# Side-chain swaps in a minibinder against a fungal CIA30-domain protein

The binder covered a largely loop-built surface of the NADH:ubiquinone oxidoreductase intermediate-associated protein 30 (CIA30) domain-containing protein from leotiomyceta. This surface comprised a glycine-rich loop, a phenylalanine-bearing loop, a patch of strand and a cluster of arginines. All structures and binding effects described here were computed, not measured.

Target sequence: MEYPTNKQIIFGPDWDLNRWTASDDRVRGGSSVSNLEPTAEGVLFHGNLDIETLGGAGFASQCTVGNDQIWDLTGHDGIELHIVPLDGYRYTFSLTEEIPQQRPEGREQSAVVWEYDFCASETGHEVRLSWKDLKPTYRGKPVEDARPLDLSHIRRFRIMIRSFFGAQQGDFSLNIKSIGLFRESYLDNPSATKESIGRGDKQTEPKKTREKKRWLPNCCPS

Starting binder, 65 residues: MSEESTKEEIFKEAWQLYQYLSSLLMDDDISPKSVKKIRKLIKMLYKFLKENFPGYVEEELKKNR

This is the structural model for those sequences.
Amino acid sequence: MEYPTNKQIIFGPDWDLNRWTASDDRVRGGSSVSNLEPTAEGVLFHGNLDIETLGGAGFASQCTVGNDQIWDLTGHDGIELHIVPLDGYRYTFSLTEEIPQQRPEGREQSAVVWEYDFCASETGHEVRLSWKDLKPTYRGKPVEDARPLDLSHIRRFRIMIRSFFGAQQGDFSLNIKSIGLFRESYLDNPSATKESIGRGDKQTEPKKTREKKRWLPNCCPS
Amino acid sequence: MSEESTKEEIFKEAWQLYQYLSSLLMDDDISPKSVKKIRKLIKMLYKFLKENFPGYVEEELKKNR
């Protein structure tokens, strides 16, 4: 019987770049460019974020290809990106749970996108986000009453840099070693997984201690 | 009502419109013809805001860094 793992890699460290494609503002007449290039330990997300062409707007992103791929992320507590920050820009990670049908002329209809922003220089080498840290947006606006994210039907992953209405621009670089799932171990017990040789030891260790202290919520709106 | 209060209100409305139009460029469900019109509006509005409300624009950009 296999025990559950606390981490599971989805992409990397050996990336299949055929599963990713650029989605840059050039389709909107902008001049931003993104690339994913292999490295010894993962990929380099890099390029240029141009905001002059679109009057202070701009974006460059890489997303997974295809509309028939489904990832099941259930059984985990969130996403972990392993990165090597090379600049101080703000990056956006996002998930899409369902890609709507195309309009007759071929455009995809708008969908809810679940986003998480992080500043590369502030996160160190690991970006951990729980499912509740993802913010639902629709057509660029926060969604107040979004349905819960359906983790059993994730259809698209995206990493993006954007202007944040003129706040950033320029050459960007982010090393990404892997994107994966994590689970907070309830016990956080490294010895919880044992290989049994057929019989357990007889050991009685009655040691009960104290009640767990309940945390008060800390709301920090902005 | 003071002139500065009115100027702040005008900026707030114009900035919200700028943000909305900029966000539409990231939406897959926007036609190429609409993109062309939105690009022109964004460029004009951003220039207007920077020329007439530079201090307000600077403060907004600090919030996003």

The binder had three helices, with an acidic loop after the first that faced the target's arginines. Each trial altered the working design, the best design up to that point, and was compared with it.

## 1. Y18H

Y18H left an equally good binder in the prediction and was not kept. In helix 1, tyrosine had hydrogen-bonded to the backbone of target G55 and rested against target F165. Histidine preserved the bond and lay against target G56 instead, suggesting that either polar ring could serve.

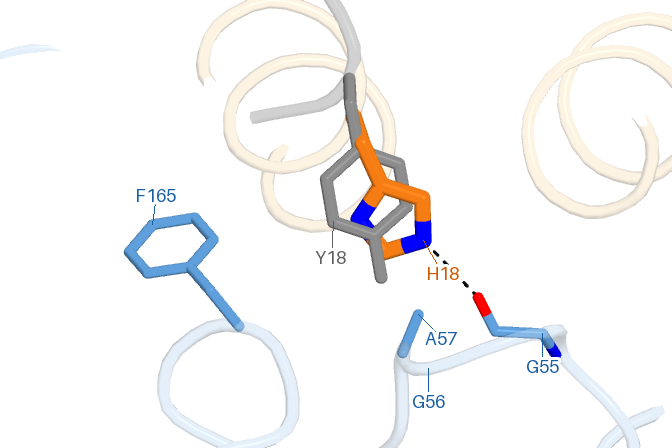
Y18H near target G55, G56, A57 and F165, with the old side chain in gray, the new one in orange and target residues in blue. Here and below, any dashes link polar atoms that lie close in one sampled model; the text follows the consensus of the predictions, so the two can differ.

## 2. R39W

The computed verdict on R39W was reduced binding, and the swap was dropped. The helix 2 arginine had touched target G29 and L54, whereas tryptophan met only L54. A broad, rigid ring may have fitted this site less well than a flexible chain.

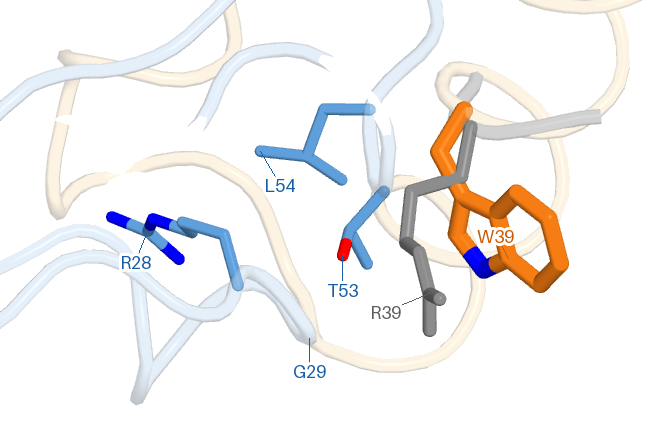
R39W beside target R28, G29, T53 and L54.

## 3. D27W

The D27W mutant was expected to bind less avidly than the working design and was discarded. This loop aspartate had formed a salt bridge with target R139 and a hydrogen bond with target S110. Tryptophan still lay against R139 but made neither interaction, so bulk apparently could not replace the carboxylate.

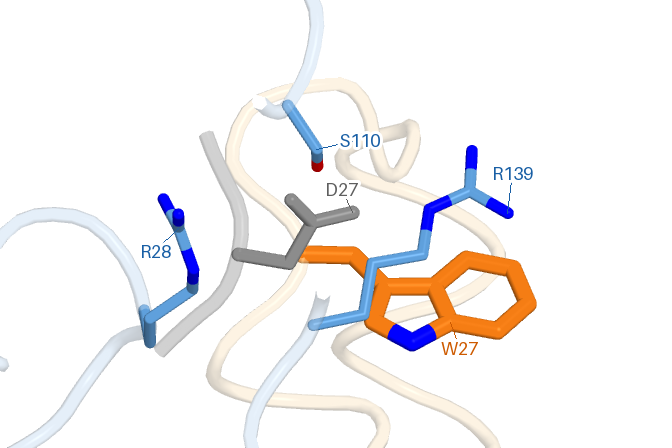
D27W with target R28, S110 and R139.

## 4. S23Q+L25I

The S23Q+L25I variant was predicted to bind about as tightly as the working design and was not adopted. In helix 1, glutamine retained serine's contact with target G140 and also reached target F165. Isoleucine preserved leucine's backbone hydrogen bond to target R28 and packed against that residue. The added contacts brought no evident net benefit.

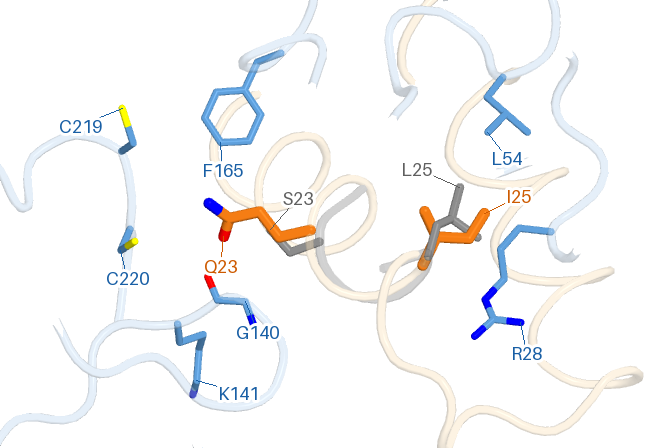
S23Q+L25I near target R28, G140, K141 and F165.

## 5. Y46W

In the model, the Y46W variant seemed to bind more strongly, and it became the working design. Both rings lay against target G55 and G56 from helix 2, so the contacts did not explain the gain. Glycines leave their backbone exposed, and the indole may have covered it well.

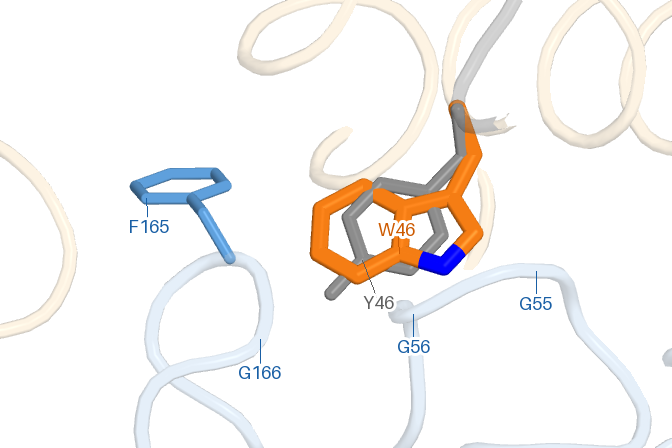
Y46W with target G55, G56, F165 and G166.

## 6. Y18T

The predicted effect of Y18T was, in short, far worse binding, and tyrosine stayed. Threonine still touched target F165 but lost the hydrogen bond to target G55, and binder N64 lost its contacts with target F164. Since histidine had kept the G55 bond and been tolerated, position 18 probably needed a polar group with enough reach.

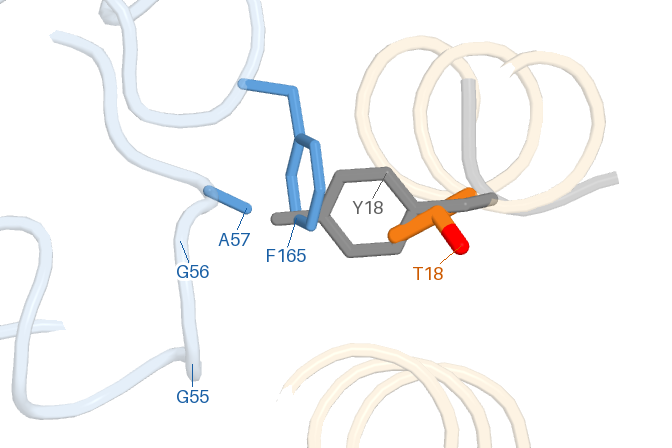
Y18T near target G55, G56, A57 and F165.

## 7. R39L

R39L left modelled binding about the same and was not retained. Like tryptophan, leucine touched target L54 but not target G29. Neither the G29 contact nor the positive charge therefore appeared essential, which pointed to size or shape as the likelier problem with tryptophan.

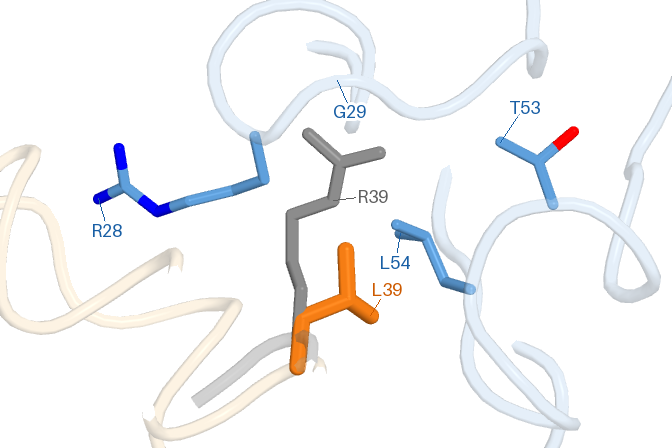
R39L beside target R28, G29, T53 and L54.

## 8. N64Y

For N64Y, the computed verdict was improved binding, and the swap joined Y46W in the working design. At the end of helix 3, asparagine had touched target F164 and hydrogen-bonded to its backbone. Tyrosine gave up that bond but spread across target F164, F165 and A167, while its own backbone bonded to target R90. Wider nonpolar contact plausibly outweighed both the lost bond and the loss of a salt bridge between binder D28 and target R28.

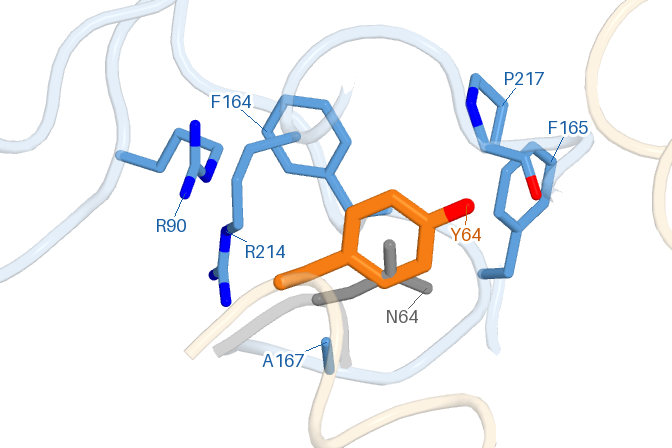
N64Y with target R90, F164, F165 and A167.

## 9. S23N+K62A

The S23N+K62A mutant was expected to bind more avidly, and both swaps were carried forward. Serine had only touched target G140; asparagine also hydrogen-bonded to its backbone and reached target F165. Position 62, in helix 3, had no stable target contact as either lysine or alanine. The new bond, which glutamine had not made, was a possible cause, but neither swap was tested alone.

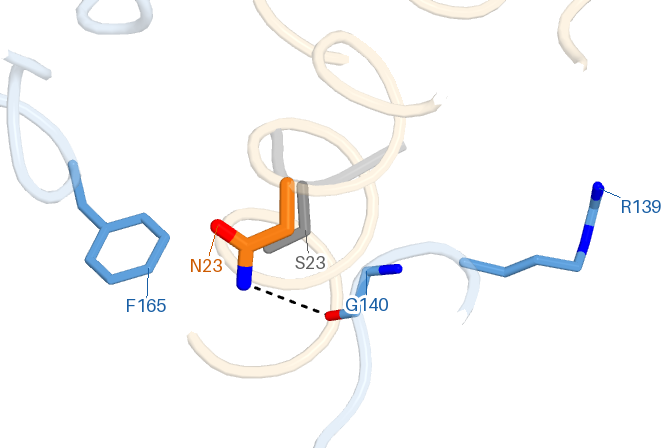
S23N near target R139, G140 and F165.

## 10. L25A

The L25A variant was predicted to bind far less tightly than the working design and was rejected. Leucine had by then both packed against target R28 and bonded to it through the backbone, whereas alanine scarcely reached it. Binder Y20 also lost target K141, and binder N23 lost its bond to target G140. Given that isoleucine had been tolerated, a sizeable aliphatic side chain probably helped seat helix 1.

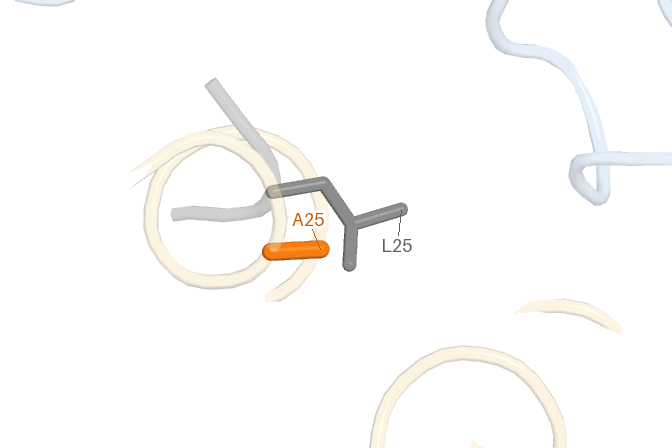
L25A, with the old binder laid onto the new pose and no target residue close enough to be drawn.

## 11. S22R+R39S

The S22R+R39S variant appeared in the model to bind far less strongly and was set aside. Binder S22 had lain against target F165, and binder R39 against target G29 and L54. The variant could not be placed reliably, so its contacts were unknown. Crowding at position 22 or lost packing at 39 could have contributed, but the two were not separated.

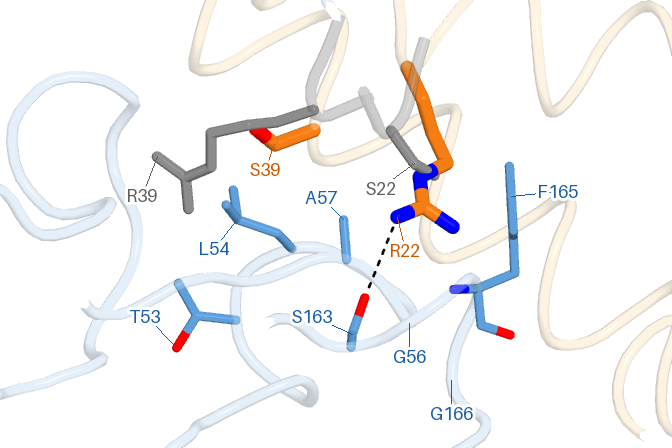
S22R+R39S with target L54, G56, A57 and F165.

## 12. M26I

In a word, the prediction for M26I was neutral, and methionine stayed. At the end of helix 1, it had packed against the target's strand residues F59, M160 and R162. Isoleucine kept F59 and M160, suggesting that this hydrophobic contact sufficed. Binder N23 also lost its bond to target G140 without evident cost, which cast doubt on that bond's importance.

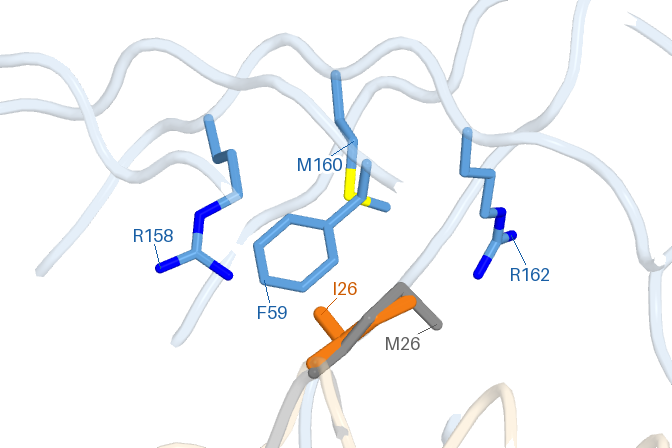
M26I near target F59, R158, M160 and R162.

## 13. I30V+S31E

I30V+S31E left a binder of similar predicted strength and was not kept. Before and after, loop position 30 only grazed target R28 and R107, and position 31 only grazed R107. The added glutamate formed no salt bridge, so merely placing an acid near the arginines seemed insufficient.

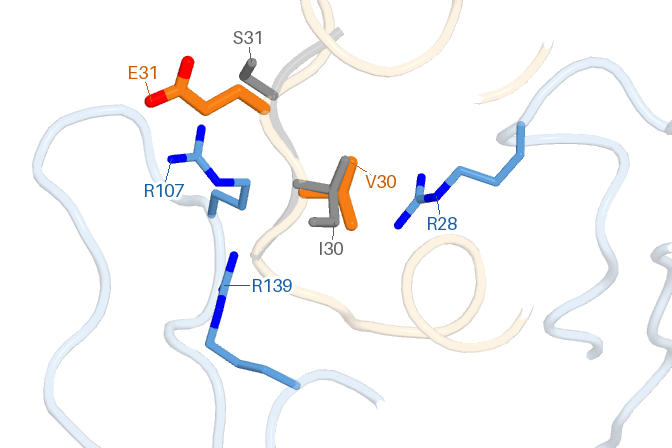
I30V+S31E with target R28, R107 and R139.

## 14. D28G

The computed verdict on D28G was unchanged binding, and aspartate remained. In the working design, it formed a salt bridge with target R156 but also sat against the like-charged target E108. Glycine shed both interactions and only brushed target R28. The lost attraction and relieved repulsion may have cancelled.

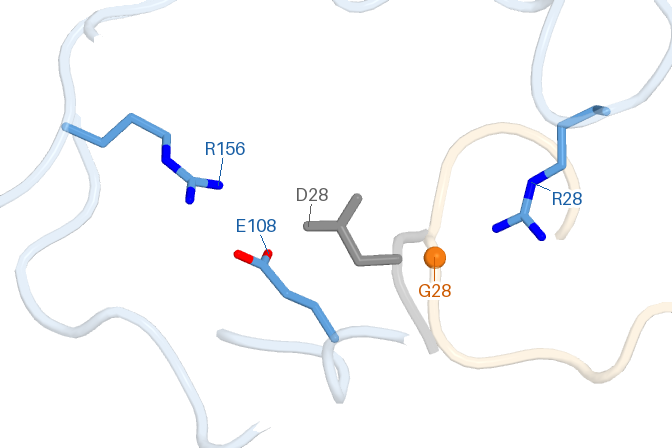
D28G near target R28, E108 and R156.

## 15. D27Y+D28Y

The D27Y+D28Y mutant was expected to bind less avidly than the working design and was dropped. Binder Y27 touched target R139 and G140 and hydrogen-bonded to target S110 and R162, while binder Y28 met target R28 and R139. However, the aspartates' salt bridges to target R139 and R156 disappeared, as did binder N23's contact with G140. The result echoed D27W, although the second tyrosine may have contributed.

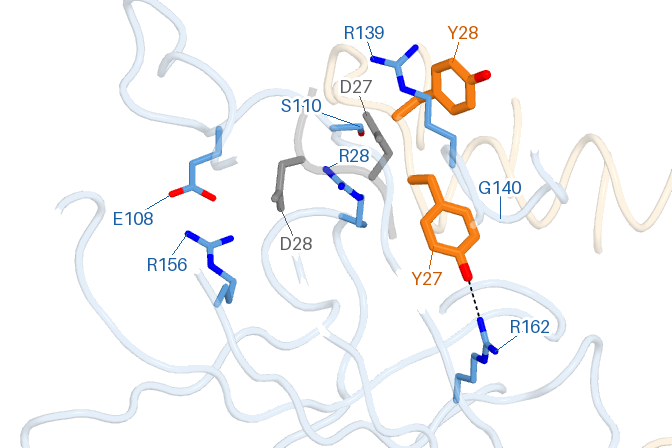
D27Y+D28Y with target R28, E108, S110, R139, R156 and R162.

## 16. S31G+W46N

The S31G+W46N variant was modelled as binding about as tightly as the working design and was not adopted. Loop position 31 remained marginal to target R107. Asparagine lost tryptophan's contact with target G56 but still touched target G55 and hydrogen-bonded to its backbone. Polar bonding may thus have replaced ring coverage, although the glycine's effect was not isolated.

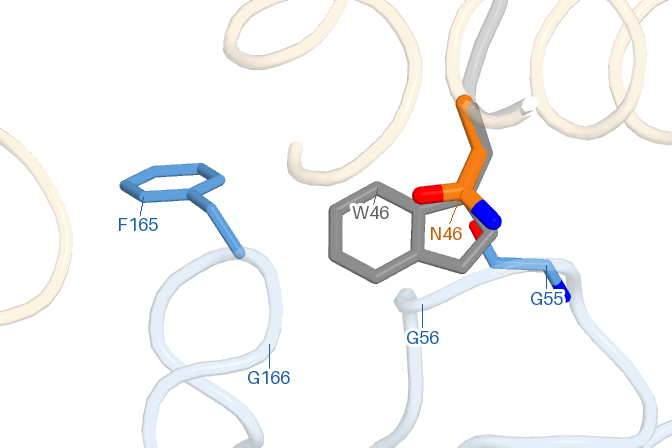
W46N near target G55, G56, F165 and G166.

## 17. I30Q+R65Y

The I30Q+R65Y variant seemed, by computation, to bind about as strongly as the working design and was not retained. Glutamine stayed peripheral, grazing target R107 and R139 where isoleucine had grazed R28 and R107. At the binder's C-terminus, tyrosine packed against target A167 in place of arginine's hydrogen bond to that residue's backbone, apparently an even exchange.

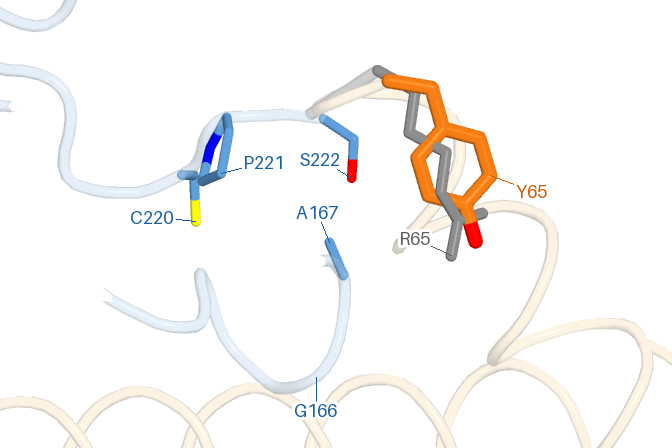
R65Y with target G166, A167 and C220.

## Final design and target preferences

The best design carried S23N+Y46W+K62A+N64Y. It had a confidently modelled interface and was predicted to bind far better than the starting binder.

Final sequence: MSEESTKEEIFKEAWQLYQYLSNLLMDDDISPKSVKKIRKLIKMLWKFLKENFPGYVEEELAKYR

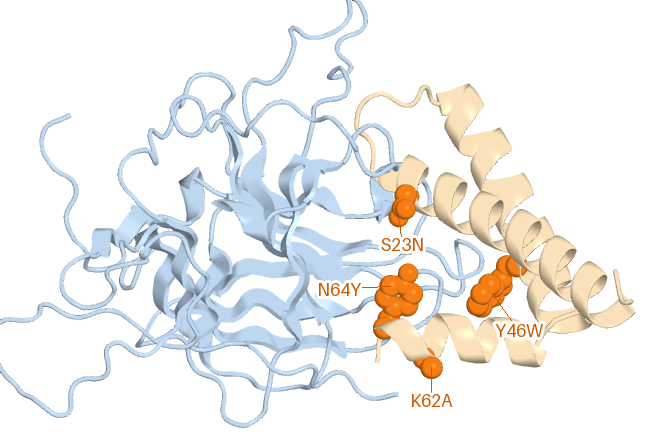
The whole final complex, with the target in pale blue, the binder in pale orange and side chains that differ from the start as orange spheres.

At the target's glycine-rich loop, the predictions favored a polar ring at binder position 18, tyrosine or histidine, able to reach the G55 backbone. Tryptophan surpassed tyrosine at position 46, though asparagine was also tolerated alongside S31G. Against target F164, F165 and A167, tyrosine was preferred to asparagine at binder position 64. Asparagine at position 23, beside target G140, was favored in combination with K62A.

Elsewhere, the predictions favored a sizeable aliphatic residue at binder position 25 against target R28, methionine or isoleucine at 26 against target F59 and M160, and arginine or leucine at 39 against target L54. Among the target's arginines, they favored aspartate at binder position 27. Binder D29 formed salt bridges with target R103, R107 and R139 but was never swapped, while binder positions 28, 30, 31 and 65 appeared permissive.

The changes to avoid, on these predictions, were short side chains at binder positions 18 and 25, aromatic replacements for D27, tryptophan at 39 and the S22R+R39S pair.